The target is a bacterial metalloregulator of the ArsR/SmtB family of transcription factors.

Target sequence: MENVLKLMKALSDETKLRIMFLLLEEELCVCELESVLGMEQSRISHALRVLRESGLISERRQAKWMFYKAADLPLALKAYLTEEAETDPRSKGDRIAASELLSSDKPRSKRCPLRDKD

Starting nanobody, numbered sequentially along the chain: QVKLQQSGGGLVQPGGSLRLSCAASESISSAYKVGWYRQAPGNQRELVATISGDGRILYADSVKGRFTISRDNAKNTVYLQMNNLEPGDTAVYYCNLLVPEGGIDLRPYWGQGTQVTVSS

Computed backbone of the complex, before any changes:
């Protein structure tokens, strides 16, 4: 029961849900989520921490960067969230913006200044 | 350095069909994402369709159900089948290949563009 409660509590928040829908489609870093969602880094970082602790997303470190994607979710849950992400107008707009951002001429290493501080 | 060579396009009547092709000079099987974008005069370039490296497909709402993106990794080619074309589909279409490049970077490659004109 406790794991399901964590999961449901995490998903009962619009910011976390938008992040979740993006990460079902893309593997993204914090700065890309900031850019797509138009939110401050601290808000995104907090949301990512909650989603990770709830088992909804996983992280991968590459050099000084942290990348996030959806975890291996139970089939029924993944199918439900995927269908919602594909039909919700906000989610579709977010996903299009993410694809356009990733295809921009500016490299990821220059879009995400925090990697330069180490 | 990847070169993308587009073919297809042209003038078509409303309701007609066209198939765009985009041949890559290198393997596309390791690409992060491949896709098609379009740009009408006076507008920004907009996403039409993409295929991620693991096969997930994303369509813009305006083309869903009418357009089909596909790829043939053996021929290093990406396709866009466009059915039931409307005047609003008139634009220059660009293929896009997003390739991992050292570290965390993704390098976009763009085809030269091909004009699609839908008019009666």
């Amino acid at each position: 029961m406790e794991n399901v409660l964590k999961l449901m509590k995490a998903l009962s928040d619009e910011t976390k849900l938008r992040i979740m829908f993006l990460l079902l489609e893309e593997e993204l870093c914090v700065c890309e989520l900031e850019s797509v969602l138009g939110m401050e880094q601290s808000r995104i970082s907090h949301a990512l921490r909650v989603l990770r602790e709830s088992g909804l997303i996983s992280e991968r470190r590459q050099a000084k960067w942290m990348f996030y994607k959806a975890a291996d979710l139970p089939l029924a849950l993944k199918a439900y969230l995927t269908e919602e992400a594909e039909t919700d107008p906000r989610s579709k707009g977010d996903r299009i913006a993410a694809s356009e951002l990733l295809s921009s001429d500016k490299p990821r290493s220059k879009r995400c200044p925090l990697r330069d501080k180490d | 350095q990847v070169k993308l060579q587009q073919s297809g396009g042209g003038l078509v009547q409303p309701g007609g069909s066209l198939r765009l092709s985009c041949a890559a000079s290198e393997s596309i099987s390791s690409a992060y994402k491949v896709g098609w974008y379009r740009q009408a005069p006076g507008n920004q370039r907009e996403l039409v369709a993409t295929i991620s490296g693991d096969g997930r497909i994303l369509y813009a709402d305006s083309v869903k159900g009418r357009f089909t993106i596909s790829r043939d990794n053996a021929k290093n080619t990406v396709y866009l089948q466009m059915n039931n074309l409307e005047p609003g589909d008139t634009a220059v279409y660009y293929c896009n290949l997003l390739v991992p490049e050292g570290g965390i970077d993704l390098r976009p490659y763009w085809g030269q563009g091909t004009q699609v004109t839908v008019s009666s």

The structures and binding effects described here, however plausible, are computed rather than measured.

## Design 1: position 108

The first swap changes binder proline 108 to asparagine in CDR3, where the proline rests on target Ser103. Predicted affinity is essentially unchanged, so the starting nanobody remains the reference, the best design so far. Asn108 keeps that contact and adds hydrogen bonds to the backbone of target Leu102 and Ser104, perhaps offset by bonds lost elsewhere.

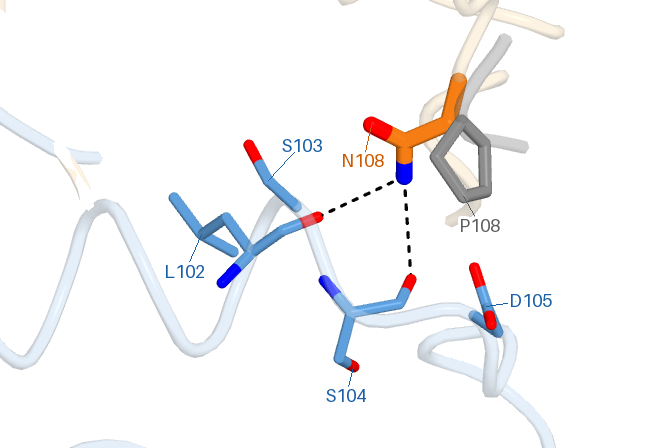
Proline 108 to asparagine beside target Leu102, Ser103 and Ser104, with the old side chain gray, the new one orange and target residues blue. Only one of the repeated predictions is pictured each time, with dashes for its possible hydrogen bonds; some don't hold up in repeat predictions, and the text doesn't count them.

## Design 2: positions 32 and 33

CDR1 takes two swaps, tyrosine 32 to proline and lysine 33 to aspartate. The tyrosine hydrogen-bonds to target Glu26 and touches Leu102; the lysine forms a salt bridge with Glu26 and a hydrogen bond with Ser99. The design ranks far worse, with no reliable binding pose. Aspartate probably repels Glu26, and proline may also distort the loop.

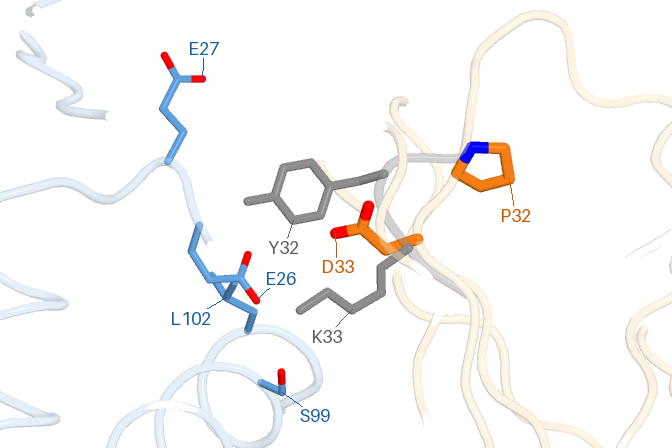
Tyrosine 32 to proline and lysine 33 to aspartate, overlaid on the reference pose near target Glu26, Ser99 and Leu102.

## Design 3: position 105

Changing aspartate 105 to glycine removes a CDR3 side chain that hydrogen-bonds to target Ser109 and the backbone of Arg108 and Ser109. The prediction is level with the reference. Glycine makes no lasting contact, suggesting that these bonds bring little net benefit.

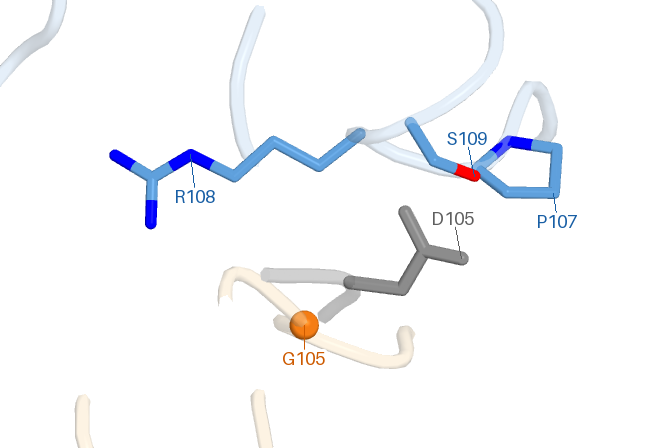
Aspartate 105 to glycine beside target Pro107, Arg108 and Ser109.

## Design 4: positions 103 and 105

Glycine 103 to serine is combined with aspartate 105 to asparagine. The glycine backbone bonds to target Gln62, and the aspartate to Arg108 and Ser109. This design comes out ahead in the prediction and becomes the reference. Binder Ser103 lies against Gln62, while Asn105 keeps the aspartate's bonds and touches target Pro107. Binder Ile104 gains a backbone bond to target Arg108, although it and binder Leu106 stop packing against that residue. The loop may sit better, but neither swap can be credited alone.

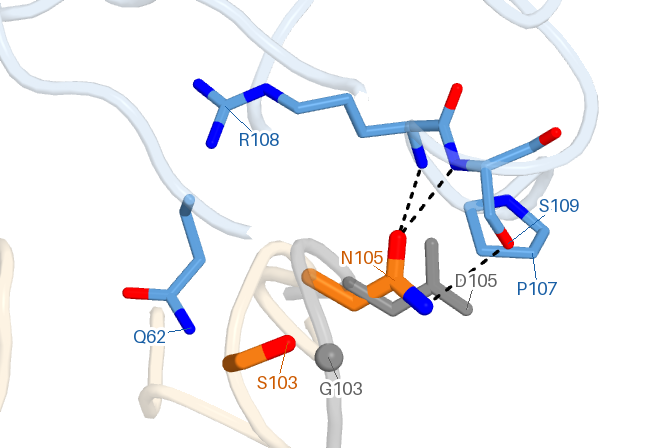
Glycine 103 to serine and aspartate 105 to asparagine, with target Gln62, Pro107, Arg108 and Ser109.

## Design 5: position 54

Aspartate 54 to serine alters a CDR2 residue with no stable target contact. Predicted affinity is higher, and the swap is carried forward. Serine makes no stable contact either, but binder Arg56 gains a salt bridge with target Glu86, while approaching the like-charged Arg95 and losing its bond to the Glu25 backbone. Removing a negative charge near this acidic part of the target may help indirectly.

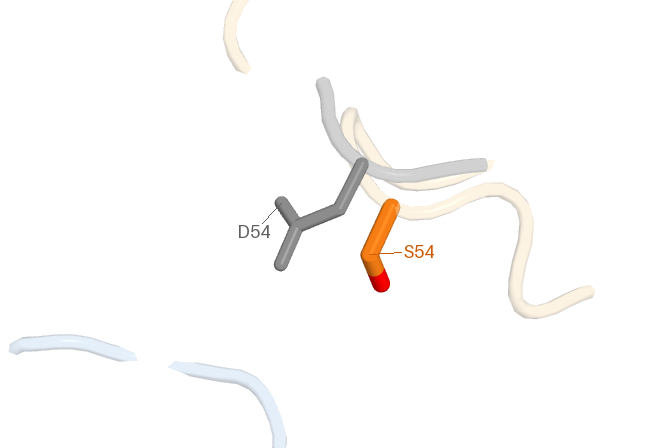
Aspartate 54 to serine, with no target residue close enough to draw.

## Design 6: positions 98 and 105

Leucine 98 to glutamate accompanies asparagine 105 to tyrosine. The leucine sits against target Leu102 and Ser103, and the asparagine bonds to target Arg108 and Ser109. The pair is computed to be strongly unfavorable, and no dependable pose emerges. Burying a charge against Leu102 is a plausible cost, as is losing the asparagine's fit.

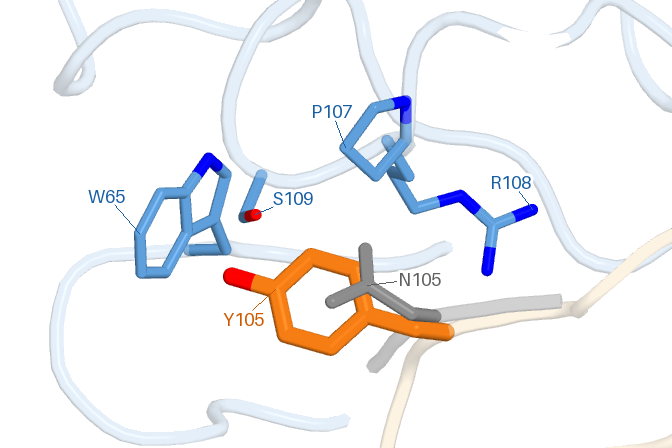
Asparagine 105 to tyrosine, overlaid on the reference pose near target Trp65, Arg108 and Ser109.

## Design 7: positions 56 and 98

The swaps are arginine 56 to glutamine and leucine 98 to phenylalanine. The arginine touches target Glu25 and Thr82 and pairs with Glu86; the leucine meets target Leu102 and Ser103. The result is far inferior by the score. Gln56 gives up the salt bridge for hydrogen bonds to target Arg95 and the Leu24 backbone, while Phe98 keeps the leucine's partners. Binder Tyr32 loses its hold on target Glu26 and Glu27, possibly because the larger ring crowds CDR1, although either swap could be responsible.

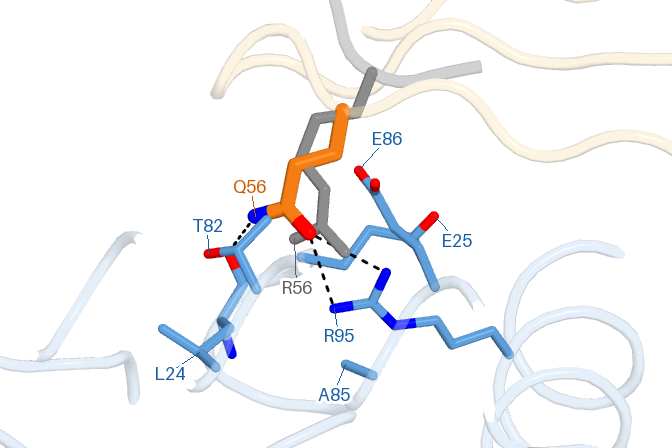
Arginine 56 to glutamine among target Leu24, Glu25, Thr82, Glu86 and Arg95.

## Design 8: positions 98 and 108

Leucine 98 to isoleucine and proline 108 to glycine replace residues that both touch target Ser103, the leucine also reaching Leu102. The design ranks about equal to the reference. Ile98 preserves the packing, and Gly108 forms a backbone-to-backbone bond with target Ser104. An aliphatic side chain of the same size appears sufficient at position 98.

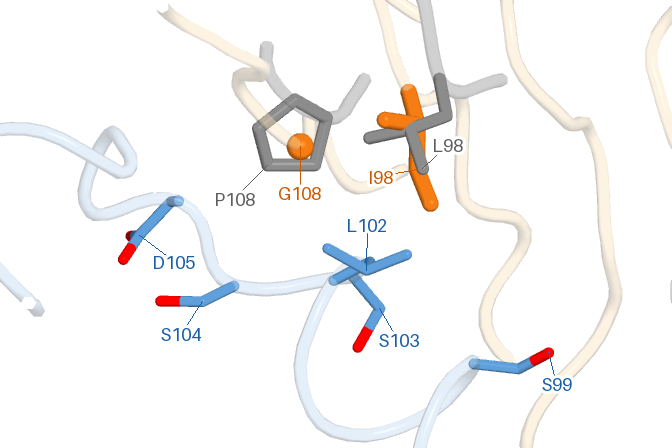
Leucine 98 to isoleucine and proline 108 to glycine beside target Leu102, Ser103 and Ser104.

## Design 9: positions 33 and 58

Lysine 33 to glutamine is paired with leucine 58 to aspartate. The lysine engages target Glu26 and Ser99, while the CDR2 leucine lies on a target helix at Lys92, Arg95 and Ile96. Predicted affinity is much lower, and the binder cannot be placed with confidence. Losing a salt bridge and a hydrophobic contact together is the likely cause.

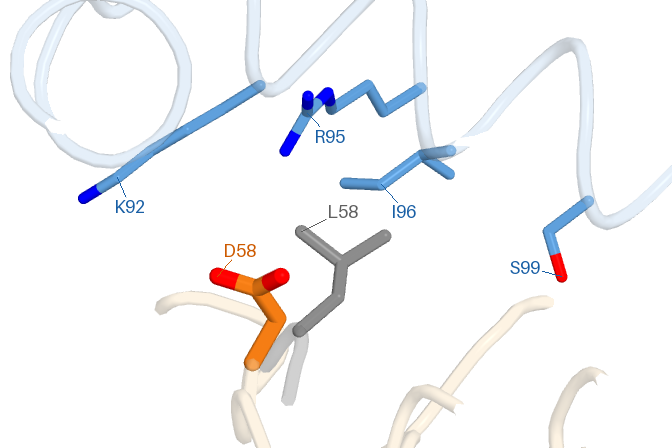
Leucine 58 to aspartate near target Lys92, Arg95 and Ile96.

## Design 10: positions 32 and 56

Tyrosine 32 to isoleucine comes with arginine 56 to methionine. The tyrosine contacts target Glu26, Glu27 and Leu102; the arginine touches Glu25 and Thr82 and pairs with Glu86 near the positive Arg95. The design is superior by the score and becomes the reference. Ile32 has no persistent contact, but Met56 settles against target Leu24, Glu25, Thr82 and Arg95, and binder Ser54 now bonds to the Glu25 backbone. A flexible, neutral chain may fill this site without repelling Arg95, though its contribution is not isolated.

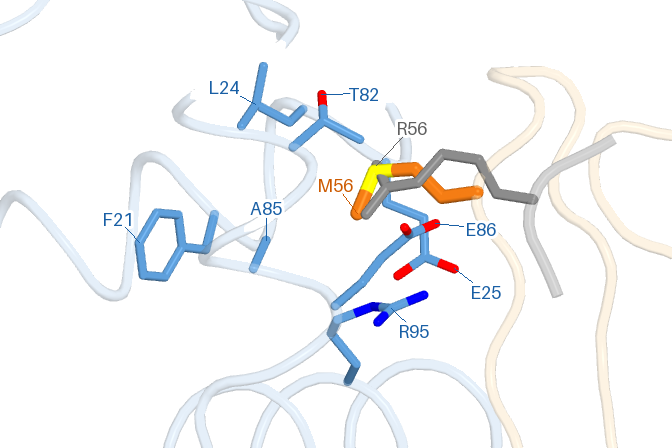
Arginine 56 to methionine among target Leu24, Glu25, Thr82 and Arg95.

## Design 11: positions 56 and 104

Methionine 56 to glutamate alters the residue lying between target Leu24, Glu25, Thr82 and Arg95, and isoleucine 104 to threonine alters one covering target Gln62, Trp65 and Phe67. The design comes out far behind in the prediction, without a credible pose. Both swaps make packing residues polar, and glutamate may also be repelled by target Glu25 and Glu86.

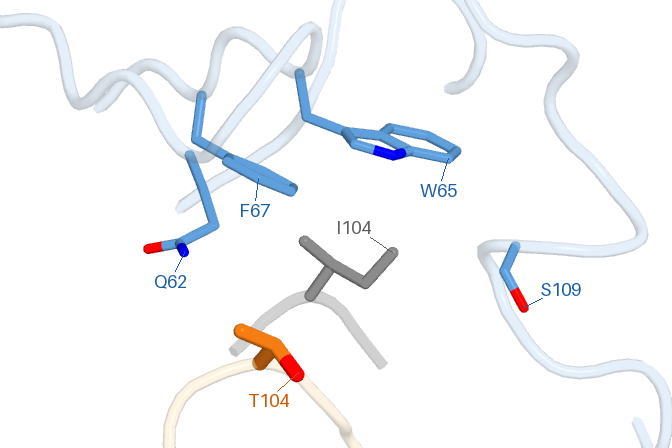
Isoleucine 104 to threonine, overlaid on the reference pose near target Gln62, Trp65 and Phe67.

## Design 12: positions 57 and 104

Next come isoleucine 57 to aspartate and isoleucine 104 to glutamine. The former residue bonds through its backbone to target Glu86 and Arg95; the latter covers Gln62, Trp65 and Phe67. The ranking is far worse, and the pose is uncertain. A polar residue probably suits the aromatic patch poorly, but a negative charge near Glu86 could also contribute.

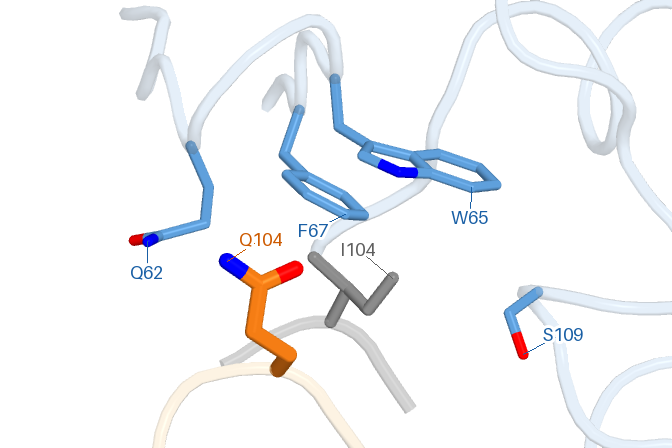
Isoleucine 104 to glutamine, overlaid on the reference pose near target Gln62, Trp65 and Phe67.

## Design 13: positions 58 and 98

Leucine 58 to phenylalanine joins leucine 98 to isoleucine. Binder Leu58 touches target Lys92, Arg95 and Ile96, and binder Leu98 touches target Leu102. Predicted affinity scarcely moves. Both replacements keep these partners, and Ile98 also reaches target Ser103. The helix surface seems to accept a larger hydrophobic residue without rewarding it.

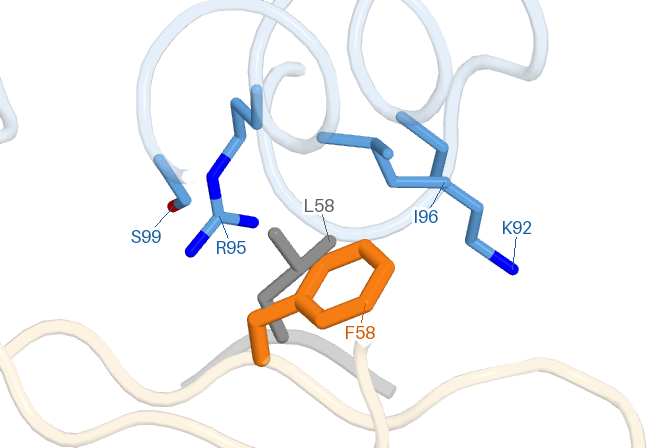
Leucine 58 to phenylalanine beside target Lys92, Arg95 and Ile96.

## Design 14: position 104

Isoleucine 104 to valine shortens the side chain lying on target Gln62, Trp65 and Phe67. The swap is computed to be roughly neutral. Valine loses Gln62 but retains both aromatic partners and the backbone bond to target Arg108, suggesting that these matter more.

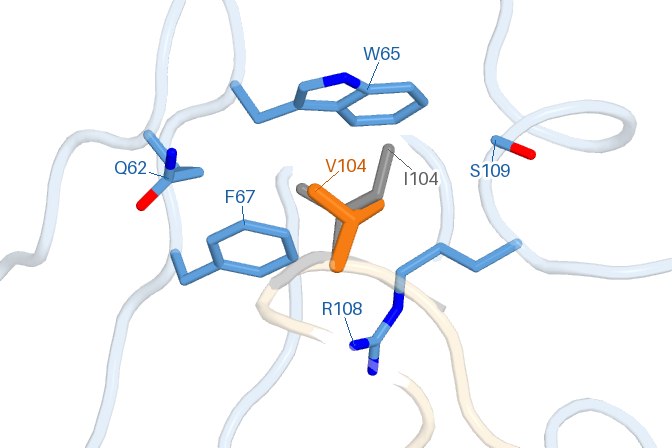
Isoleucine 104 to valine with target Gln62, Trp65, Phe67 and Arg108.

## Design 15: positions 105 and 106

Asparagine 105 to tyrosine is combined with leucine 106 to serine. The asparagine bonds to target Arg108 and Ser109, and the leucine leans on target Leu102 and Arg108. The design ranks worse. Tyr105 touches Arg108 without the hydrogen bonds, and Ser106 makes no lasting contact. Since glycine is tolerated at position 105 in an earlier background, the lost leucine packing or the tyrosine's bulk may matter more than the missing bonds.

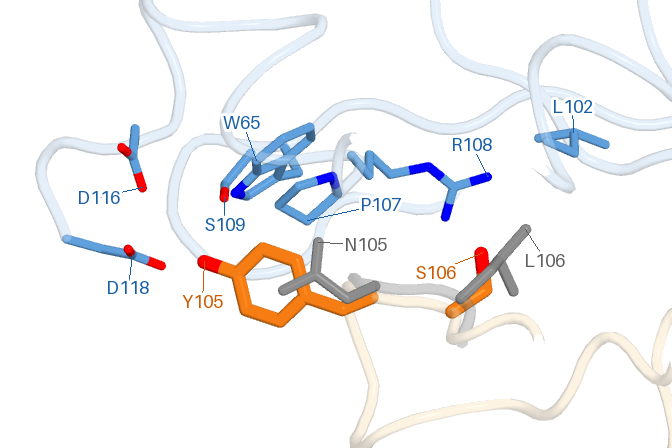
Asparagine 105 to tyrosine and leucine 106 to serine near target Leu102, Arg108 and Ser109.

## Design 16: position 58

Leucine 58 to aspartate now appears alone, replacing the side chain that rests on target Lys92, Arg95 and Ile96. Predicted affinity is lower. Asp58 forms a salt bridge with Arg95, but the packing disappears, and binder Lys33 loses a salt bridge with target Glu25. Despite its positive charges, this helix apparently prefers a partner for its nonpolar atoms.

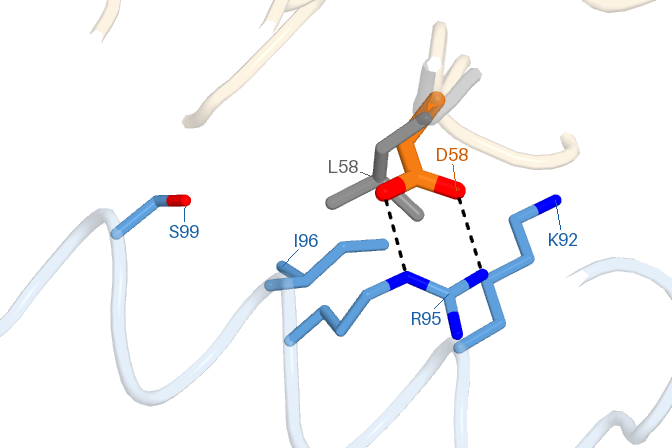
Leucine 58 to aspartate beside target Lys92, Arg95 and Ile96.

## Design 17: positions 52 and 98

Serine 52 to lysine accompanies leucine 98 to phenylalanine. The serine hydrogen-bonds to target Glu25, and the leucine touches target Leu102. By the score the design is greatly inferior, with no trustworthy pose. Lysine may be too long here despite its complementary charge. Phe98, shared with design 7, is also suspect, though never tested alone.

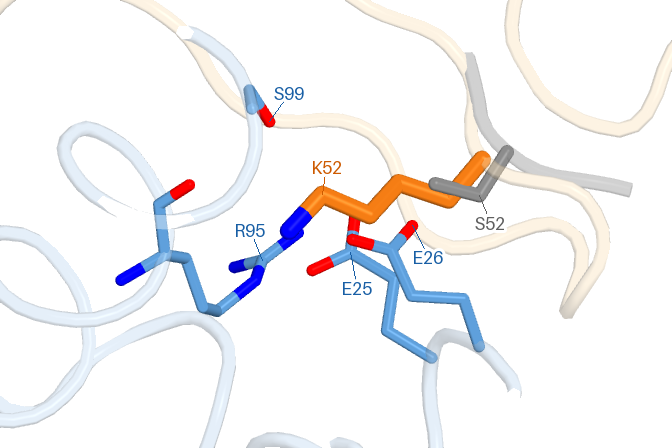
Serine 52 to lysine, overlaid on the reference pose near target Glu25, Glu26 and Arg95.

## Design 18: position 33

Lysine 33 to glutamate reverses the charge of a residue that bridges target Glu25 and Glu26 and bonds to Ser99. The swap is computed to be highly unfavorable, leaving no reliable pose. Repulsion probably replaces attraction, consistent with both earlier designs that lack this lysine.

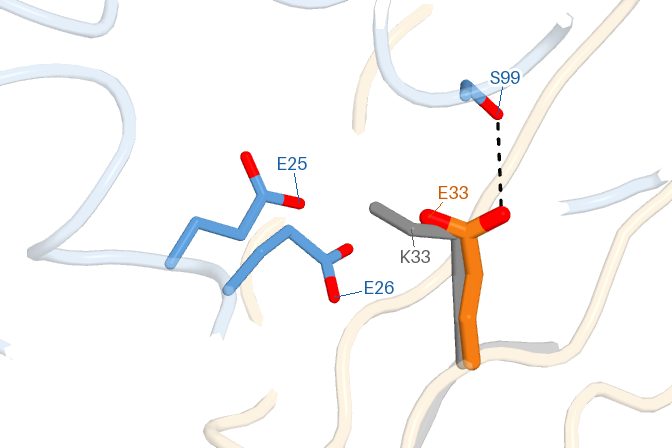
Lysine 33 to glutamate near target Glu25, Glu26 and Ser99.

## Design 19: position 59

Tyrosine 59 to histidine changes a CDR2 residue that only grazes target Lys92. The design ranks alongside the reference. Histidine's contact is just as marginal, which probably explains the indifference.

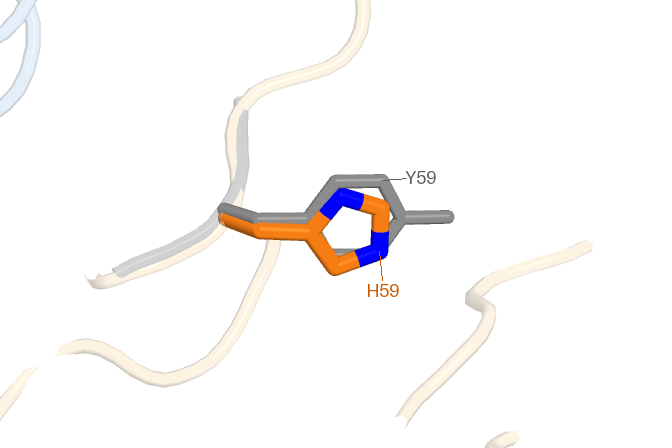
Tyrosine 59 to histidine, with no target residue close enough to draw.

## What the predictions favor

Design 10 is the best overall, ranking far better than the starting nanobody, with a confidently predicted interface. It carries tyrosine 32 to isoleucine, aspartate 54 to serine, arginine 56 to methionine, glycine 103 to serine and aspartate 105 to asparagine.

Final sequence: QVKLQQSGGGLVQPGGSLRLSCAASESISSAIKVGWYRQAPGNQRELVATISGSGMILYADSVKGRFTISRDNAKNTVYLQMNNLEPGDTAVYYCNLLVPEGSINLRPYWGQGTQVTVSS

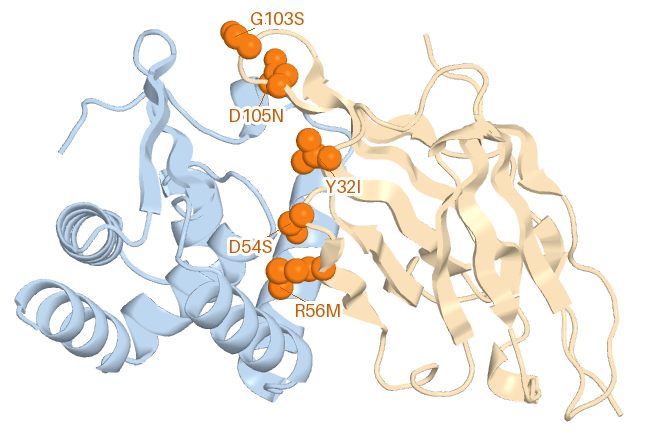
The final complex, with the target pale blue, the binder pale orange and side chains that differ from the start as orange spheres.

The predictions favor a lysine at binder position 33, facing target Glu25 and Glu26, supported by hydrophobic packing. Leucine or phenylalanine suits position 58 against the target helix, leucine or isoleucine suits position 98 against target Leu102, and isoleucine or valine suits position 104 on target Trp65 and Phe67. Serine is preferred to aspartate at 54. On the weaker evidence of paired swaps, the binder also does well with Ser52, Met56, Ser103, Asn105 and Leu106. Positions 59 and 108 tolerate the swaps tried, while framework contacts such as binder Tyr37, Leu47, Asp61 and Trp110 remain untested.

The predictions most clearly disfavor acidic residues at binder positions 33 and 58. Paired swaps also caution against polar residues at 104, glutamate or phenylalanine at 98, and glutamine or glutamate at 56. A new hydrogen bond or salt bridge is not in itself a predicted gain, especially when it costs nonpolar packing.